Client: Which surface of the target does this binder cover? The target is an Hpt domain-containing protein from an Arthrobacter species, and the design is an 82-residue minibinder.

Target sequence: MTVASAENRRFVDAAVLQAFENEIGDPVIAREFVRDFVGVWADRYEKLATAVARRDRAAALDAVLSIKITSLMLGAALLAELASDLEDLIRQSDMDGAIAGMPHLLLCGNQTVEVLRNEQL

Starting binder: MSDEERERILEELEELEERFEEGGFDDDDRERLYDIFKEIGKDNPPLRDFFEKWFGRDFDESEYPAVMRAMIRLFRLELKRR

A model of the two together, with the target as the first chain:
Amino acid sequence: MTVASAENRRFVDAAVLQAFENEIGDPVIAREFVRDFVGVWADRYEKLATAVARRDRAAALDAVLSIKITSLMLGAALLAELASDLEDLIRQSDMDGAIAGMPHLLLCGNQTVEVLRNEQL
Amino acid sequence: MSDEERERILEELEELEERFEEGGFDDDDRERLYDIFKEIGKDNPPLRDFFEKWFGRDFDESEYPAVMRAMIRLFRLELKRR
């Protein structure tokens, strides 16, 4: 699998992440939040996947918003975009569409964490 | 803040987070959580400003739990760092 340097930047928006780090004002805390994001990704994905598979709209909405909001905070731009797309499907009760979108979300999230792990940690 | 005080606040945050996730989180709980965030933020003004920026926004009511969860996690990290 080959991802161009421009594609890595699609996963993490360096300007947003820098703004987050500046806003936190403490590089140790900012790094630990990124480490926490990386560390909880698997659990966040699994909560969403379980809720979507059960067709539990309320649980799925809650889980996808946790992914979207934290992704927006630290600049995981593509992951936030995919989470927003899934959020829309879930709000429309299009759970088949949400199920279909889960593999792409997983791939994106895994790549996002890998970029963060290699470049920020 | 003393190590004992830090541990008490960490336990309180955990209890508030549990009520937030399970239901029963009321206006008193929200005010208490905000007071905890302000207390932790006294020694980190940029983090206080970040919290106030996000907390003071008009976010969609459905987004509120996700924002609060992220803030609880961020402030727990700050408290544990000390």
């Amino acid at each position: 699998m080959t991802v161009a340097s421009a594609e890595n930047r699609r996963f993490v928006d360096a300007a947003v992440l820098q703004a987050f780090e500046n806003e936190i004002g403490d590089p140790v805390i900012a790094r630990e939040f990124v480490r926490d994001f990386v560390g909880v990704w698997a659990d966040r994905y699994e909560k969403l996947a379980t809720a979507v598979a059960r067709r539990d709209r309320a649980a799925a909405l809650d889980a996808v918003l946790s992914i979207k909001i934290t992704s927006l905070m630290l600049g995981a731009a593509l992951l936030a975009e995919l989470a927003s797309d899934l959020e829309d499907l879930i709000r429309q009760s299009d759970m088949d569409g949400a199920i279909a979108g889960m593999p792409h979300l997983l791939l994106c999230g895994n790549q996002t964490v890998e970029v963060l792990r290699n470049e920020q940690l | 803040m003393s190590d004992e005080e830090r541990e008490r606040i960490l336990e309180e945050l955990e209890e508030l987070e549990e009520r937030f996730e399970e239901g029963g989180f009321d206006d008193d709980d929200r005010e208490r959580l905000y007071d905890i965030f302000k207390e932790i933020g006294k020694d980190n003004p940029p983090l206080r400003d970040f919290f106030e920026k996000w907390f003071g926004r008009d976010f969609d009511e459905s987004e509120y739990p996700a924002v609060m969860r992220a803030m609880i996690r961020l402030f727990r990290l700050e408290l544990k760092r000390r």

Consultant: It covers a mostly helical face, where the target's hydrophobic F20, I24, I29, F33, L65, I69 and M73 lie among charged residues, many of them acidic. The binder lays its third and fourth helices across that face. All the structures and effects on binding discussed here come from computation, and none from measurement.

Client: Take the starting binder as the template, to be replaced whenever a mutant improves on it. What does E21→N/E63→I do?

Consultant: Binder E21, in helix 1, has no consistent partner on the target. E63, in helix 4, forms a salt bridge with target K68 and lies near the acidic E87. This mutant is predicted to bind worse. N21 still has no partner, while I63 rests against target L65 and I69. Losing the salt bridge is the likely cost, though the two mutations are not separated here.

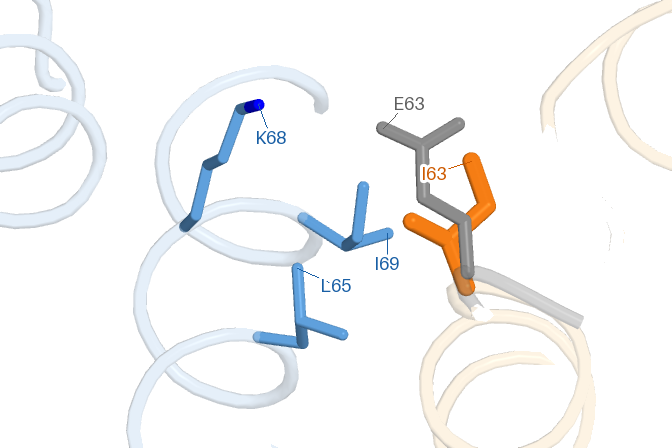
Binder E63→I beside target L65, K68 and I69, with the old side chain gray, the new one orange and target residues blue. Throughout, dashed lines are the polar contacts of just the one model drawn; a bond that most other predictions lack is treated as absent in the text.

Client: What about L74→F?

Consultant: L74 reaches from helix 4 to target I24 and F33. With phenylalanine there, the design is predicted to bind far worse. The ring touches more of the target, adding F20 and I29, so I suspect its bulk or flat shape fits this hydrophobic patch poorly.

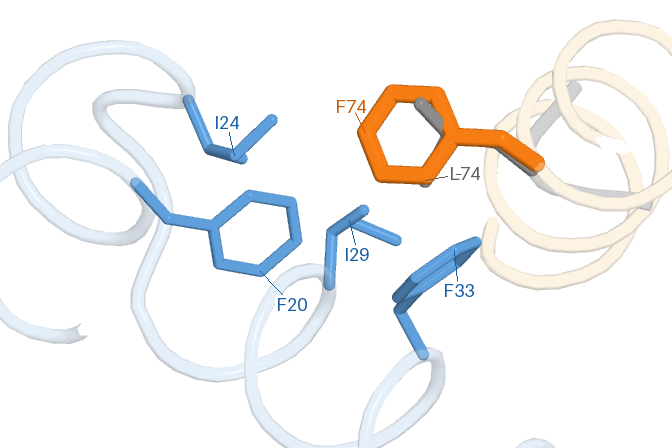
Binder L74→F among target F20, I24, I29 and F33.

Client: How does A66→L fare?

Consultant: This small helix 4 residue sits against target L65 and I69. The mutant is predicted to bind much worse, and no reliable bound arrangement emerges. Probably the helix passes too close to the target to leave room for leucine.

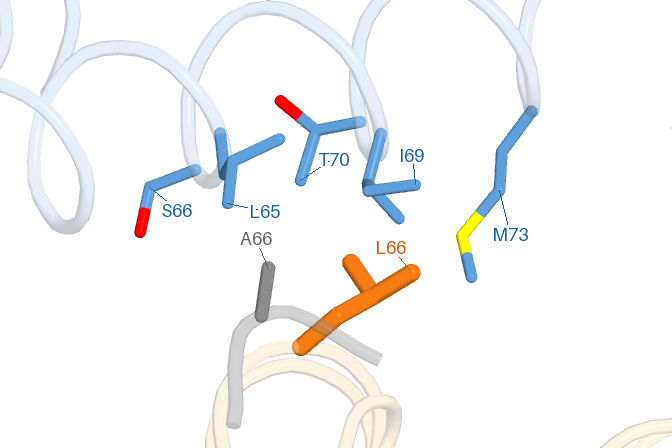
Binder A66→L, overlaid on the template's pose, near target L65, S66, I69, T70 and M73.

Client: And W54→L, in helix 3?

Consultant: W54 lies against target M73. The leucine version is predicted to bind far worse, with its placement on the target uncertain. Aromatic rings pair well with methionine, and leucine may be too small to replace that broad contact.

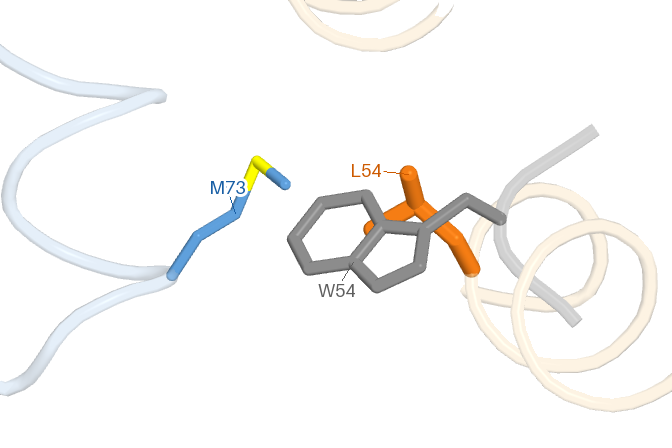
Binder W54→L next to target M73.

Client: What happens with R69→E/R73→K?

Consultant: Both are in helix 4. R69 forms a salt bridge with target D62 and a hydrogen bond with S66, while R73 pairs with target D36 near the positive R44. The mutant is predicted to bind about as well, so the template stays. E69 keeps the hydrogen bond and pairs with target R44 instead, and K73 retains the bridge to D36. One set of charge pairs seems to substitute for another.

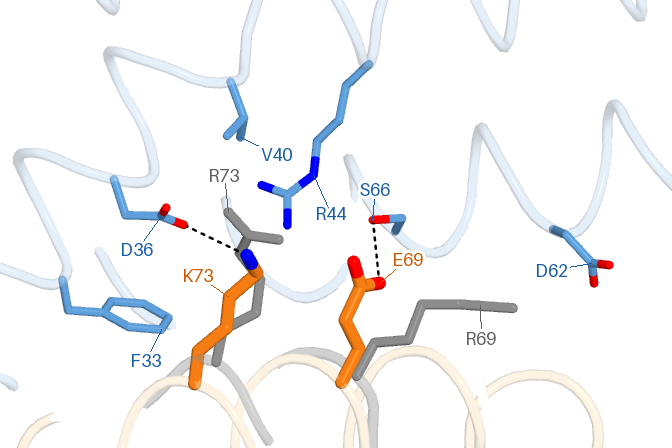
Binder R69→E/R73→K with target F33, D36, V40, R44, D62 and S66.

Client: What does R81→I do?

Consultant: R81, at the end of helix 4, lies along target D26, V28 and I29, making a salt bridge with D26. Isoleucine gives a design predicted to bind worse. It touches target V28, I29 and E32 but loses D26. A purely hydrophobic side chain may be ill suited to this acidic edge.

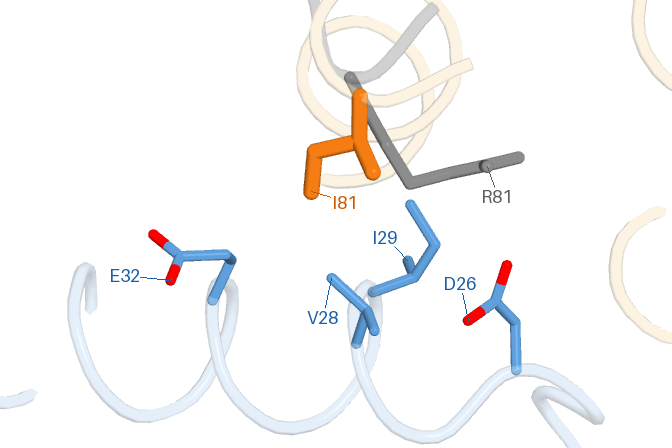
Binder R81→I near target D26, V28, I29 and E32.

Client: How about F50→M/E78→K?

Consultant: F50, in helix 3, nestles against target F20, E23 and I24. E78, in helix 4, is near the similarly charged target D26. The double mutant is predicted to bind worse. K78 now pairs with D26, binder E21 pairs with target K47, and binder R73 and L74 gain packing, but M50 loses target F20. That missing aromatic contact may outweigh the gains, although neither mutation is isolated.

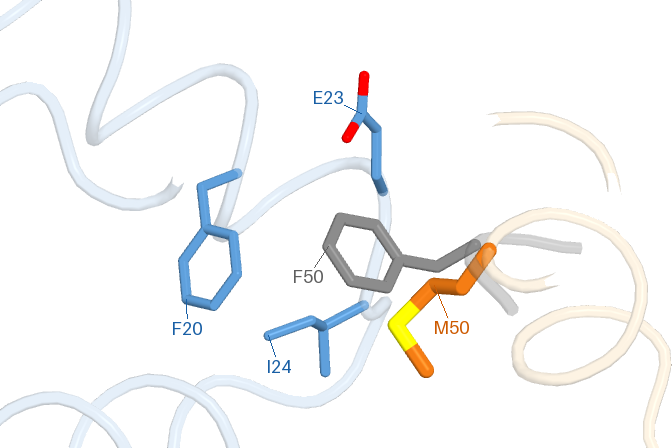
Binder F50→M against target F20, E23 and I24.

Client: What about A66→M?

Consultant: The template's alanine contacts target L65 and I69, and with methionine the design is predicted to bind far worse. M66 also reaches target D62 and S66, while binder R69 loses its hydrogen bond to S66. As with leucine, crowding is the likely explanation.

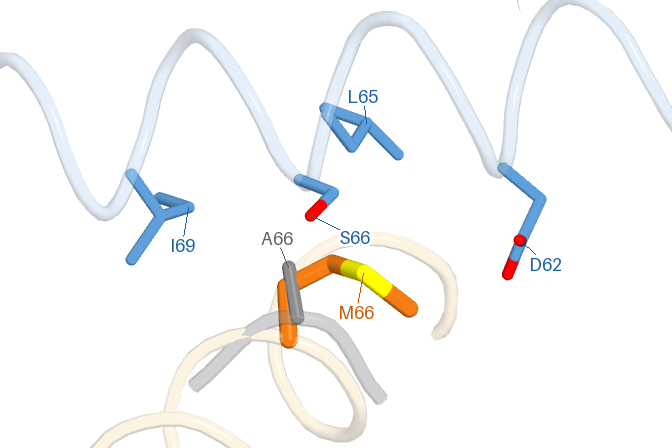
Binder A66→M among target D62, L65, S66 and I69.

Client: And P46→N/R81→N?

Consultant: P46, in helix 3, touches G25 in a target loop, and R81 contacts target D26, V28 and I29. This mutant is predicted to bind better and becomes the template. N46 still touches G25, while N81 only grazes V28 and I29, so the D26 salt bridge is dispensable in this combination. The contacts don't explain the gain, and neither mutation can take the credit alone.

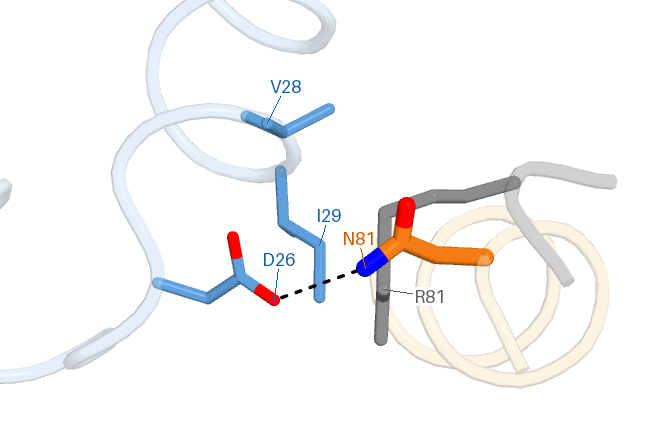
Binder R81→N beside target D26, V28 and I29.

Client: What does L74→H do to this template?

Consultant: L74 is the leucine facing target I24 and F33. The histidine mutant is predicted to bind far worse and has no dependable docked position. Burying a polar ring among hydrophobic residues is probably costly, and its shape may fit no better than phenylalanine's.

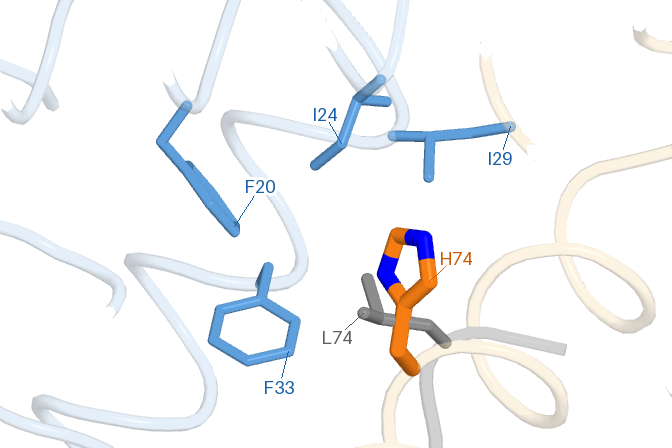
Binder L74→H with target F20, I24, I29 and F33.

Client: How does R73→V fare?

Consultant: In this template, R73 leans on target F33 and forms a salt bridge with D36. With valine the design is predicted to bind better, so the mutation is carried forward. V73 contacts both residues without a charge pair. A compact hydrophobic side chain may cover F33 without the cost of immobilizing a long arginine and stripping away its water.

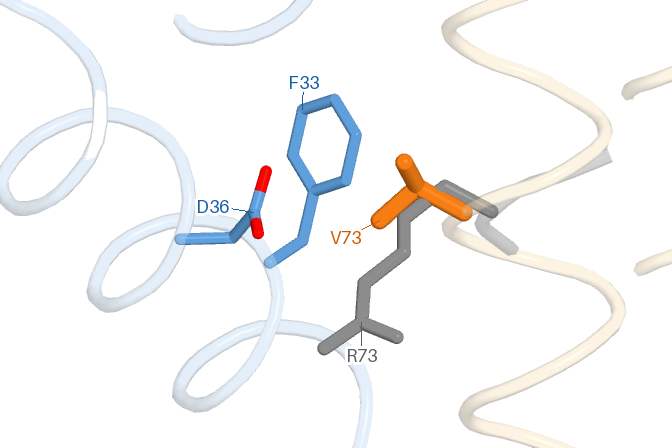
Binder R73→V against target F33 and D36.

Client: What about S62→L?

Consultant: S62, early in helix 4, makes a hydrogen bond to target R91. Predicted binding is essentially unchanged, and the template keeps serine. L62 only brushes target L61, L65 and R91, while binder W54 picks up target L72 and binder F59 picks up target I69. Those additions may simply offset the lost hydrogen bond.

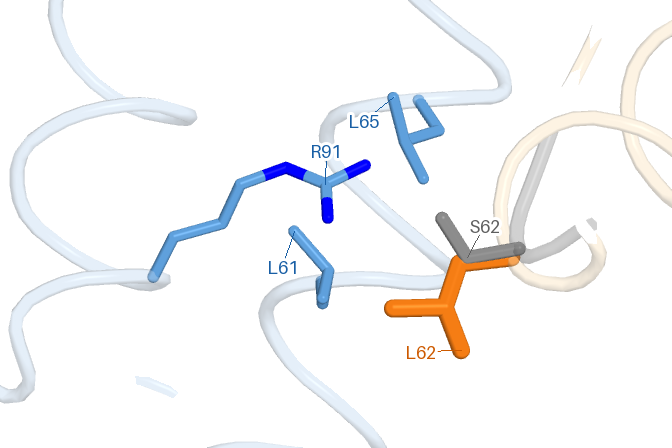
Binder S62→L near target L61, L65 and R91.

Client: And S62→W?

Consultant: That replaces the same partner of target R91. The mutant is predicted to bind about as well as the template and is not adopted. W62 settles against target A58 and L61. Such different side chains faring alike suggests a tolerant position on the rim.

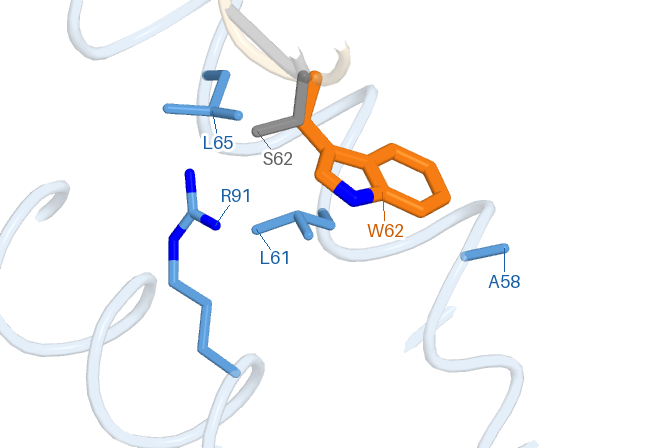
Binder S62→W near target A58, L61, L65 and R91.

Client: What happens with F50→R/A70→Q?

Consultant: F50 now contacts target F20, E23, I24 and M73, and A70, in helix 4, touches target F33 and M73. Together the mutations give a design predicted to bind far worse, with no trustworthy placement. Both put long polar side chains into a hydrophobic area, which probably disrupts packing, but either could be responsible.

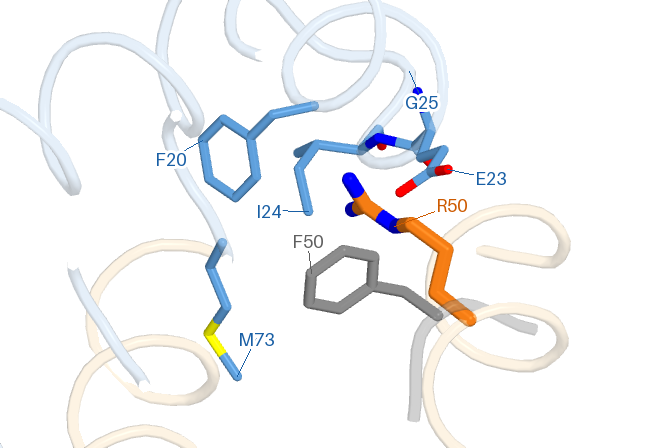
Binder F50→R, overlaid on the template's pose, with target F20, E23, I24, G25 and M73.

Client: What does P65→R do?

Consultant: P65, in helix 4, makes only glancing contact with target D62. This mutant is predicted to bind better and takes over as the template. R65 forms a salt bridge with D62. Binder N46 gains a hydrogen bond to the backbone of target I24, and binder W54 and F59 reach target L72 and I69 respectively, though binder S62 and R69 lose their hydrogen bonds. The new charge pair plausibly helps, perhaps along with a small shift in how the binder sits.

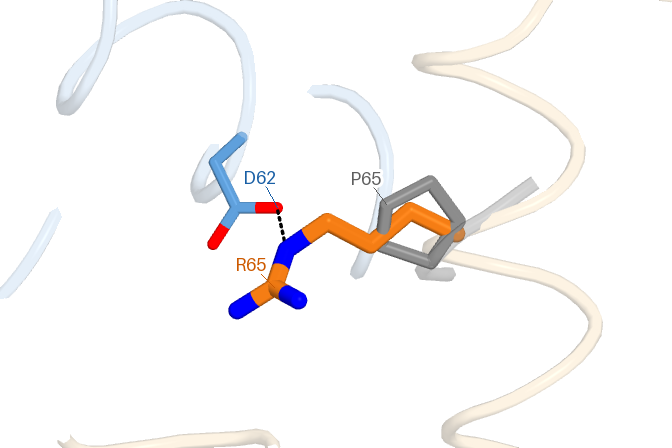
Binder P65→R next to target D62.

Client: How about E63→I on its own?

Consultant: Here E63 touches target L65 and pairs with K68, still close to E87. The isoleucine version is predicted to bind worse. I63 keeps only L65, and the contacts just gained by binder N46, W54 and F59 disappear. This supports the idea that the salt bridge is worth having despite the nearby negative charge.

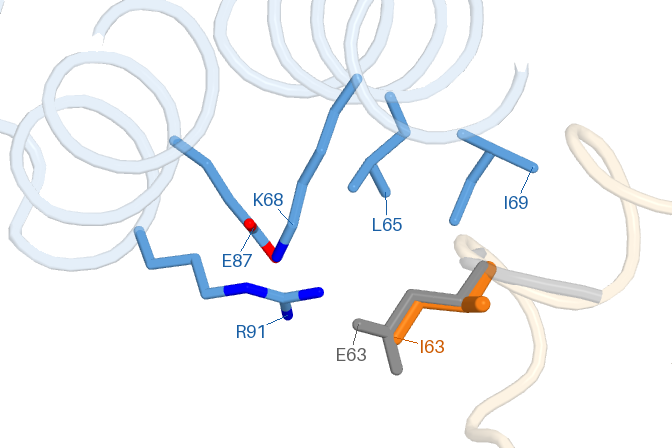
Binder E63→I with target L65, K68, I69, E87 and R91.

Client: And E63→F?

Consultant: The same glutamate, paired with target K68, gives way to an aromatic ring. This design is also predicted to bind worse. F63 lies on target I69. A few contacts appear elsewhere, but binder R69 loses its salt bridge, N46 its hydrogen bond and F59 its packing. Hydrophobic contact apparently cannot make up for the charge pair with K68.

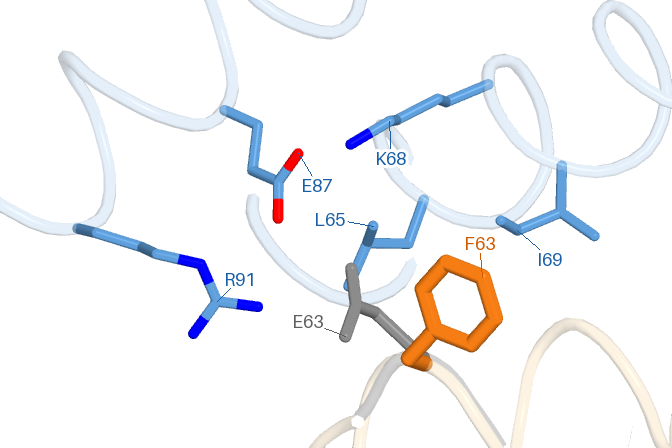
Binder E63→F with target L65, K68, I69, E87 and R91.

Client: What about F50→E/R69→E?

Consultant: F50 sits against target F20, E23, I24 and M73, and R69 pairs with target D62. The mutant is predicted to bind much worse. E50 loses that packing and brings a negative charge near target E23, while E69 trades its salt bridge for a hydrogen bond to target S66. I suspect position 50 most, since R69→E is tolerated alongside R73→K, though on a different template.

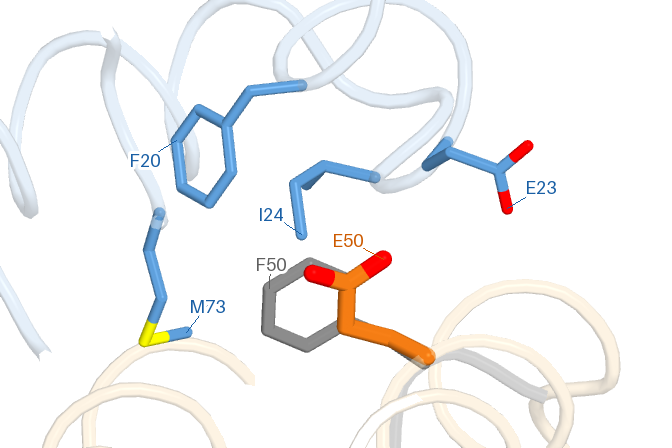
Binder F50→E beside target F20, E23, I24 and M73.

Client: Which design comes out best overall?

Consultant: The one carrying P46→N/P65→R/R73→V/R81→N. It is predicted to bind far better than the starting binder, and its interface is modelled with confidence.

Its sequence is: MSDEERERILEELEELEERFEEGGFDDDDRERLYDIFKEIGKDNPNLRDFFEKWFGRDFDESEYRAVMRAMIVLFRLELKNR

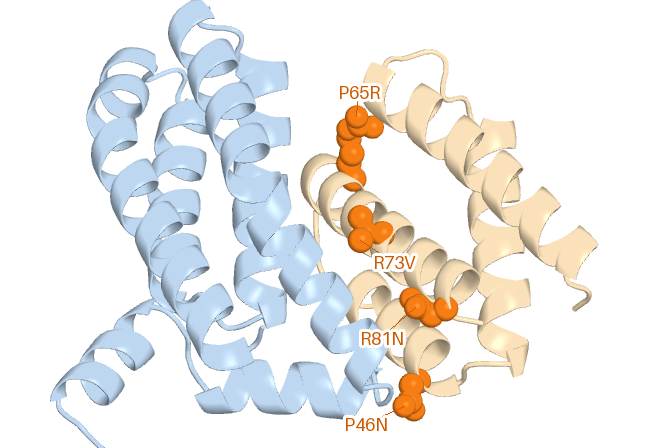
The final complex, with the target pale blue, the binder pale orange and the side chains changed from the start as orange spheres.

Client: So what does this target want from a binder?

Consultant: The predictions favor a closely fitted hydrophobic center. Binder helix 3 supplies aromatic rings: W54 against target L72 and M73, and F50 against target F20, I24 and M73, although the evidence for F50 comes only from double mutants. Helix 4 supplies leucine at 74 against target I24 and F33, a compact valine at 73 on F33, and a small alanine at 66 against L65 and I69. Binder A70 may also need to stay small.

Around that center, they favor binder glutamate at 63 for target K68 and arginine at 65 for target D62. Asparagines at binder 46 and 81 are favored as a pair, and binder position 62 accepts small or large side chains.

They argue against bulk at binder 66, rings at 74, shrinking W54 to leucine, charge at 50, and hydrophobic replacements at 63 or 81. Extra contacts alone are a poor guide, since a larger side chain can touch more of this target and still be predicted to bind far worse.